The target is the polymerase nucleotidyl transferase domain-containing protein from Thermaceae.

Target sequence: MGGRGDLQELRALLAEAPLPLTRVLLFGSRARGEALEESDWDLLVVSPAFRGMDYLSRVQLLQGCLPLRNVDYVALTPEEWEVRKGEIGLVGEAAREGLVLLDKGMPAG

Starting nanobody, numbered sequentially along the chain: QVQLVESGGGVVQPGRSLRLSCAASGFNSELSVMGWYRQAPGKQRELVASIFVLKDLPNYADSVKGRFTISRDNSKNTMYLQMNSLKPEDTAVYYCAKIEVDPYGSIHYWGQGTQVTVSS

Backbone model:
Amino acid sequence: MGGRGDLQELRALLAEAPLPLTRVLLFGSRARGEALEESDWDLLVVSPAFRGMDYLSRVQLLQGCLPLRNVDYVALTPEEWEVRKGEIGLVGEAAREGLVLLDKGMPAG
Amino acid sequence: QVQLVESGGGVVQPGRSLRLSCAASGFNSELSVMGWYRQAPGKQRELVASIFVLKDLPNYADSVKGRFTISRDNSKNTMYLQMNSLKPEDTAVYYCAKIEVDPYGSIHYWGQGTQVTVSS
């Protein structure tokens, strides 16, 4: 069950994360308010730190840097986000229906 | 600024073992992932194993799970890859890499590579 206090705490943790996060979306059952207590959190995370980094290492970095449990991550570079946000599937669903927890646009160049 | 030097490569018969070492020097951030990548002739460079430095958490490619072990000696800033039960398909140049996170992205450092050849 995604309570209001839980989301505010999550936003605070993301704002203080030790890696550059440009966008974080909560999606899935918790974003829709349909979560069971034991449900995983589904987070889509966009970071320039992931450029050139294999997917397993991206997830490993997030798991190590964020003190969160029971989270399924989708880890994208800003470039991958721009391409995939319109697709049919999980990323596109998150883009259309996800709750924005953090949005810190990086200046061009 | 970070320099990575690999050692331990060589020519071995199938079923044998090798241990690779990667010594890092220069400024060394623990908010980083260190890893081993390999590239066989005509193939793309692929991840073999990696470790999140701050938490000492390893990951492995499926093709090497159970045969290869990544580890670090924190006191010496050295990473190792123990490669057991080597197969001809493990033949490649093995590169040590470090990806350090900074405020705007990441910085990638690569070693020169060490050749591993597995042939009868």

All structures and outcomes here are computed predictions, with no binding measurements behind them.

## Position 108

Changing H to T at position 108, in the binder's CDR3, is predicted to impair binding relative to the starting design, the initial reference. H108 hydrogen bonds to the backbone of target R51 and rests against G52. The variant cannot be placed reliably on the target, but threonine may be too short to keep those contacts.

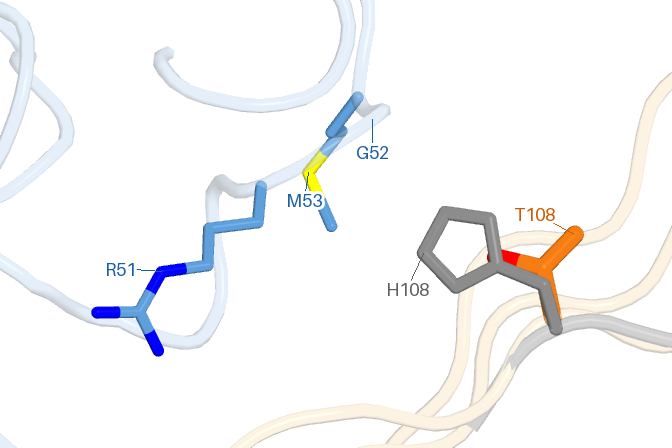
H to T at position 108, overlaid on the reference pose near target R51, G52 and M53 (old side chain gray, new orange, target blue). These views use one predicted model apiece and draw its polar contacts as dashes; the text counts only contacts that most of the models share.

## Position 57

L to W at position 57, in CDR2, is a predicted loss. Binder L57 hydrogen bonds to target Q60 through its backbone, which tryptophan could also do in principle. The bulky indole may be hard to accommodate, though there is no dependable pose to check.

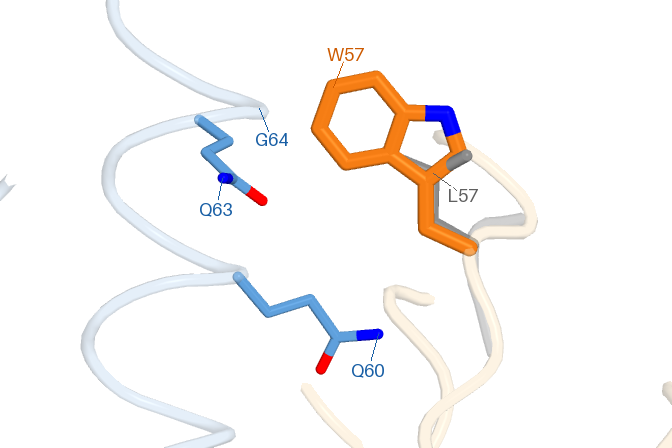
L to W at position 57, overlaid on the reference pose near target Q60, Q63 and G64.

## Position 59

Also in CDR2, N to H at position 59 is predicted to be damaging. The asparagine lies against target Q60, while the variant's binding mode is uncertain. A ring may fit this spot less well than a small amide.

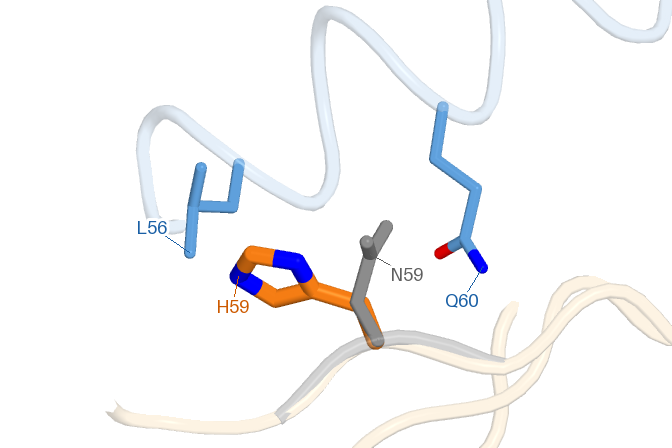
N to H at position 59, overlaid on the reference pose near target L56 and Q60.

## Positions 50, 101 and 108

Combining S to N at position 50, V to M at position 101 and H to Y at position 108 gives a predicted loss. In the reference, S50 hydrogen bonds to target Q60, V101 touches target L19 and L61, and H108 engages target R51 and G52. All three side chains grow and no reliable complex emerges, so the cost cannot be assigned to one mutation.

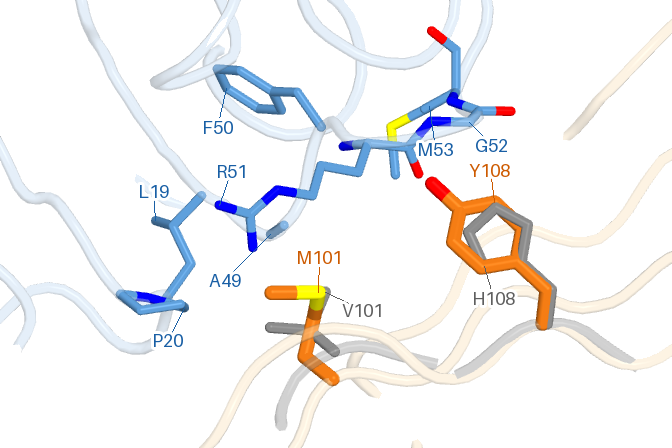
V to M at position 101 and H to Y at position 108, overlaid on the reference pose near target L19, P20 and A49 through M53.

## Position 51

I to L at position 51, in CDR2, is predicted to be tolerated, with essentially no change. Either isomer only grazes target Q60, which probably explains the indifference. The reference keeps I51.

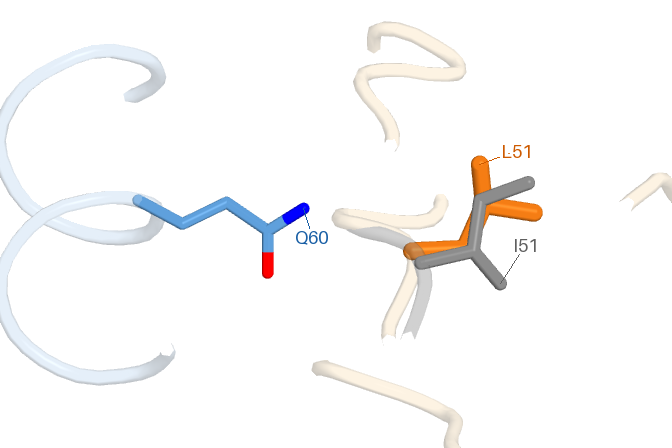
I to L at position 51 beside target Q60.

## Position 99

In CDR3, I to P at position 99 is predicted to impair binding. The isoleucine makes a hydrophobic contact with target M53. Proline has less reach and restricts the backbone, and either effect could matter, but the variant's pose is too uncertain to tell.

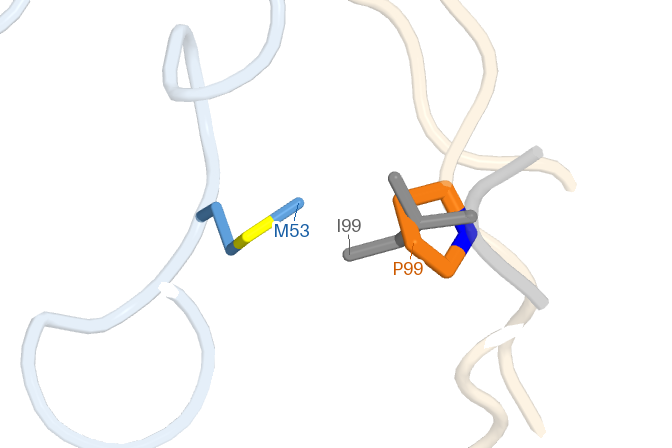
I to P at position 99, overlaid on the reference pose near target M53.

## Position 52

F to L at position 52, in CDR2, is predicted to be advantageous, and this variant becomes the reference. Phenylalanine contacts target Q60, L61, G64 and C65, along a helix. Leucine keeps only Q60 and G64, but binder L31 in CDR1 now reaches target L61 and C65. The smaller side chain seems to let its neighbor settle against the helix, so it pays to judge packing across the whole patch.

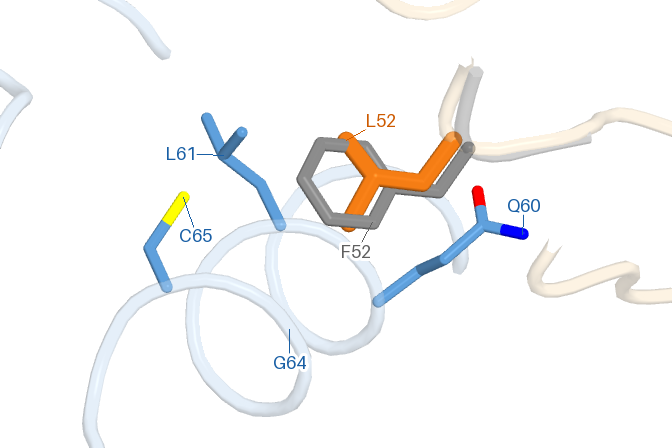
F to L at position 52 with target Q60, L61, G64 and C65.

## Positions 31, 57 and 104

Together, L to Y at position 31, L to I at position 57 and Y to M at position 104 produce a large predicted loss. Beforehand, L31 sits against target P18, L61 and C65, L57 bonds to target Q60, and Y104 only skims target P48 and R51. Tyrosine might crowd the L31 site, but the mutations are not separated and the variant has no trustworthy pose.

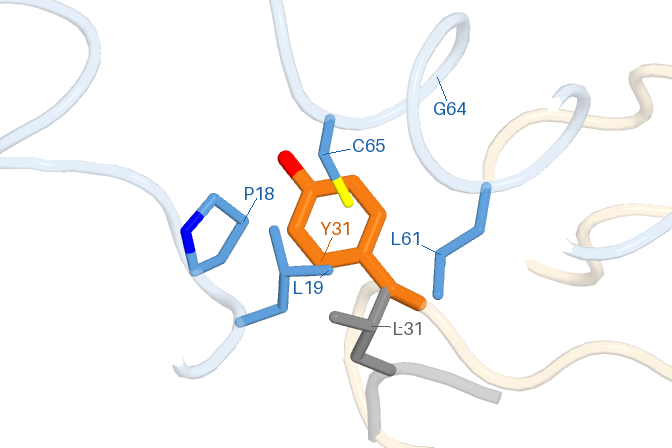
L to Y at position 31 with target P18, L19, L61, G64 and C65.

## Position 52 again

L to H at position 52 is predicted to be severely damaging. Leucine covers target Q60 and G64, whereas histidine leaves the complex poorly defined. Glycine exposes a shallow stretch of helix, which plausibly suits an aliphatic side chain better than a ring, especially a polar one.

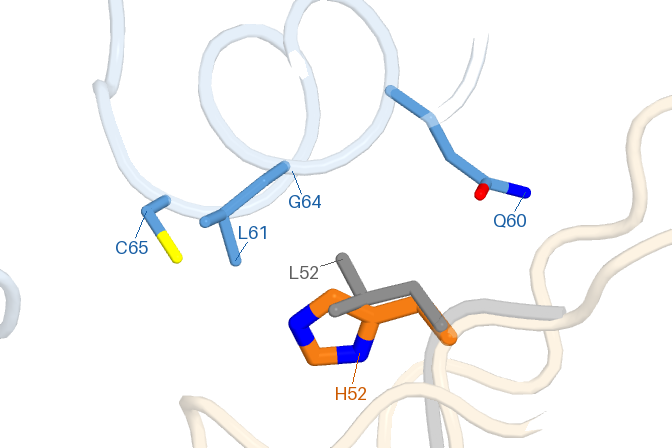
L to H at position 52, overlaid on the reference pose near target Q60, L61, G64 and C65.

## Positions 101, 102 and 103

V to I at position 101, D to N at position 102 and P to S at position 103 are jointly predicted to improve binding, and all three enter the reference. I101 touches the same target residues as valine did: L19, A49 and L61. Binder residues 102 and 103 only brush target P20, before and after. Fuller hydrophobic packing, removal of a charge or a freer CDR3 could each contribute, but the unchanged contacts do not explain the gain.

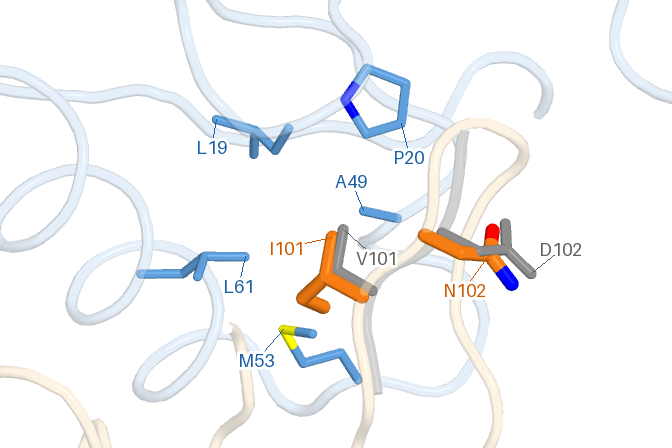
V to I at position 101 and D to N at position 102 with target L19, P20, A49, M53 and L61.

## Positions 33, 57 and 106

This variant carries V to I at position 33, L to S at position 57 and S to G at position 106, and is predicted to impair binding sharply. In the reference, V33 hardly reaches the target, L57 bonds to target Q60, and S106 hydrogen bonds to the backbone of target A49. Glycine removes the hydroxyl behind that last bond, although with three mutations and no reliable pose, the cause remains open.

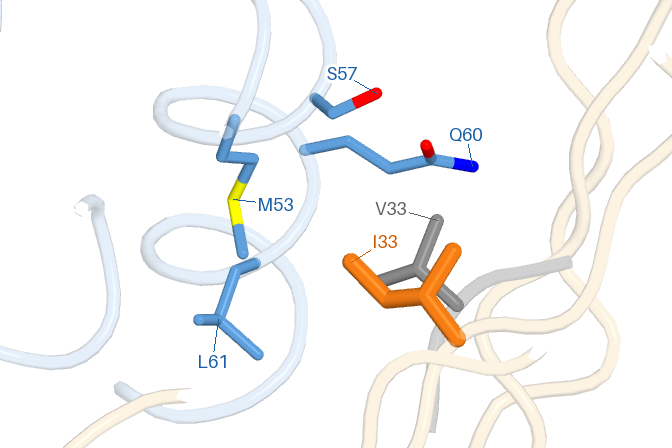
V to I at position 33 with target M53, S57, Q60 and L61.

## Position 59 again

N to F at position 59 comes out as a predicted loss. Phenylalanine keeps the contact with target Q60 and adds target L56. However, binder L47 loses its own contact with L56, and binder K55 loses target G64. The ring appears to gain its contact at the expense of others, consistent with histidine also faring poorly here.

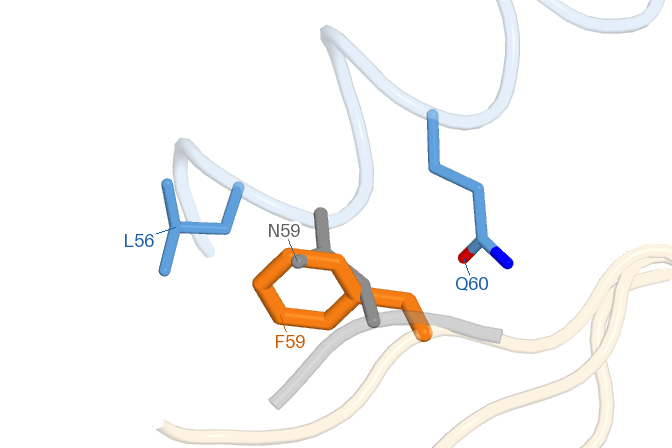
N to F at position 59 with target L56 and Q60.

## Position 33

V to L at position 33, in CDR1, is a predicted gain and is carried into the reference. Valine only grazes target S57, Q60 and L61, while leucine sits against M53, S57 and Q60. Binder H108 also picks up target M53. Leucine branches one carbon farther from the backbone, so it probably fills space that valine leaves empty. Isoleucine appeared here only alongside other mutations, so the two isomers cannot be compared directly.

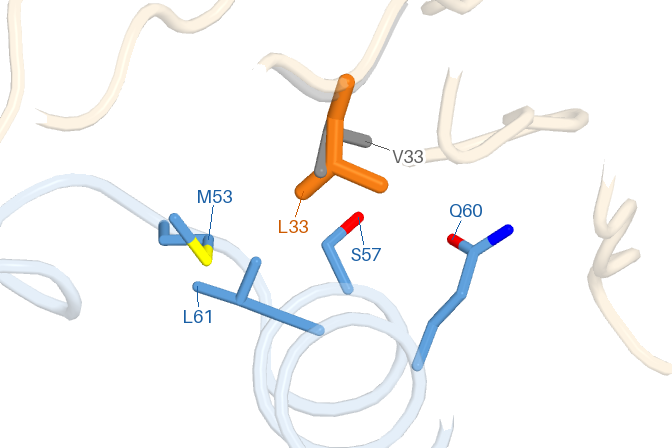
V to L at position 33 with target M53, S57, Q60 and L61.

## Position 108 again

On its own, H to Y at position 108 is predicted to be strongly damaging. Tyrosine keeps the hydrogen bond to the target's R51 backbone and adds one to the M53 backbone, while binder L31 gains target L19. Histidine's packing against target G52 and M53 disappears, however. A close fit to this loop seems to be worth more than an extra hydrogen bond.

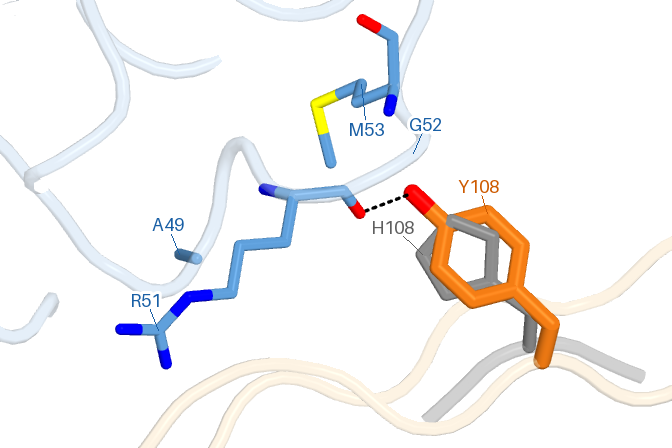
H to Y at position 108 with target A49, R51, G52 and M53.

## Positions 57, 103 and 108

L to N at position 57, S to E at position 103 and H to D at position 108 add up to a large predicted loss. N57 retains the backbone bond to target Q60, and E103 stays at the fringe of target P20. D108 loses histidine's bond to target R51 and its packing, scarcely reaching G52. That makes it the likeliest cause, though it is not isolated, and binder K55 also loses target G64.

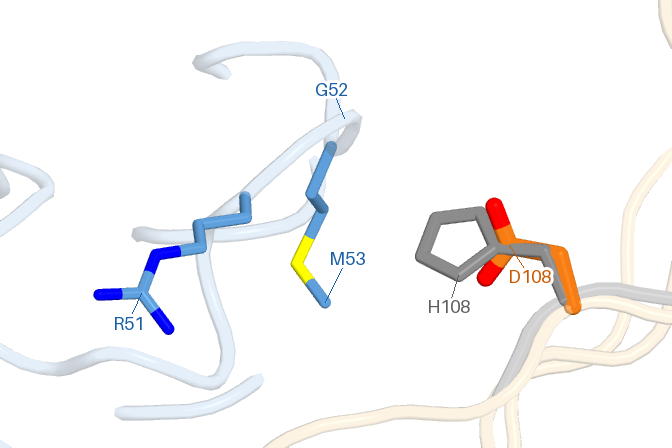
H to D at position 108 with target R51, G52 and M53.

## Positions 57, 104 and 106

With L to V at position 57, Y to T at position 104 and S to P at position 106, binding is predicted to be greatly impaired. V57 keeps the backbone bond to target Q60, and residue 104 remains peripheral. P106 touches target A49 and R51 but lacks serine's hydrogen bond to A49. Elsewhere, binder Y37 gains a hydrogen bond to target S57 and binder N59 reaches target L56, while binder I101 loses target L19. A poorer CDR3 fit may outweigh the additions, but no single mutation can be blamed.

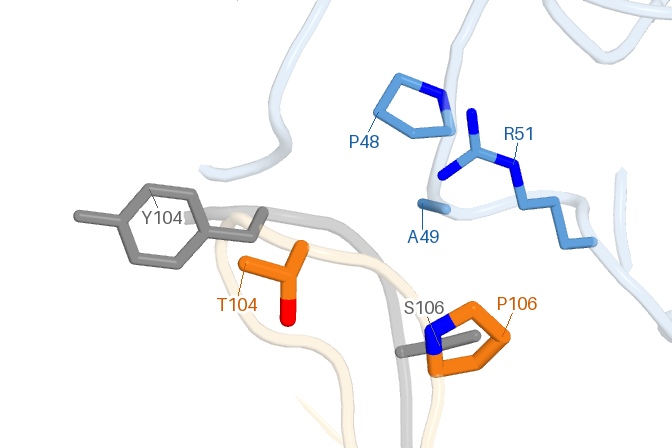
S to P at position 106 and Y to T at position 104 with target P48, A49 and R51.

## The resulting design

The best variant carries V to L at position 33, F to L at position 52, V to I at position 101, D to N at position 102 and P to S at position 103. It is a large predicted gain over the start, with a confidently modelled interface.

Final sequence: QVQLVESGGGVVQPGRSLRLSCAASGFNSELSLMGWYRQAPGKQRELVASILVLKDLPNYADSVKGRFTISRDNSKNTMYLQMNSLKPEDTAVYYCAKIEINSYGSIHYWGQGTQVTVSS

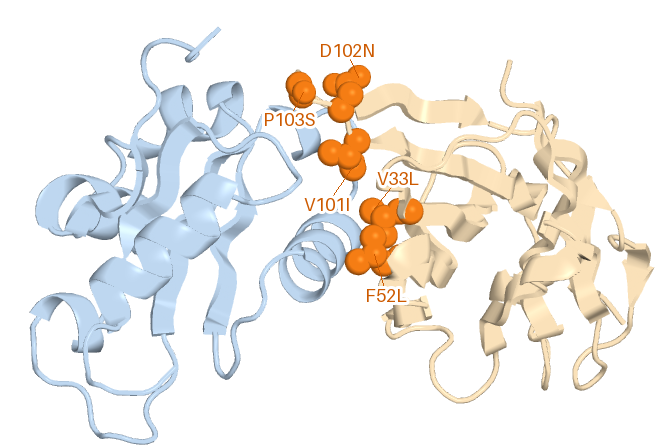
The final complex, with the target pale blue, the binder pale orange and side chains that differ from the start as orange spheres.

The predictions favor medium-sized aliphatic side chains across the target's helix and neighboring loops. Binder L31 covers target P18, L61 and C65, L33 meets target M53, S57 and Q60, and L52 lies over target G64. In CDR3, I99 rests on target M53, and I101 on target L19, A49 and L61.

Around this patch, they favor keeping the polar contacts: binder H108 and S106 to the target backbone at R51 and A49, binder S50 and the L57 backbone to target Q60, and framework Y37 to target D54. H108 has the clearest support, since S50 and S106 change only in combinations and Y37 is never varied.

The predictions disfavor aromatic rings at binder positions 52 and 59, tryptophan at 57, proline at 99 and every tested replacement of H108. Added contacts deserve caution when they come at the cost of existing packing.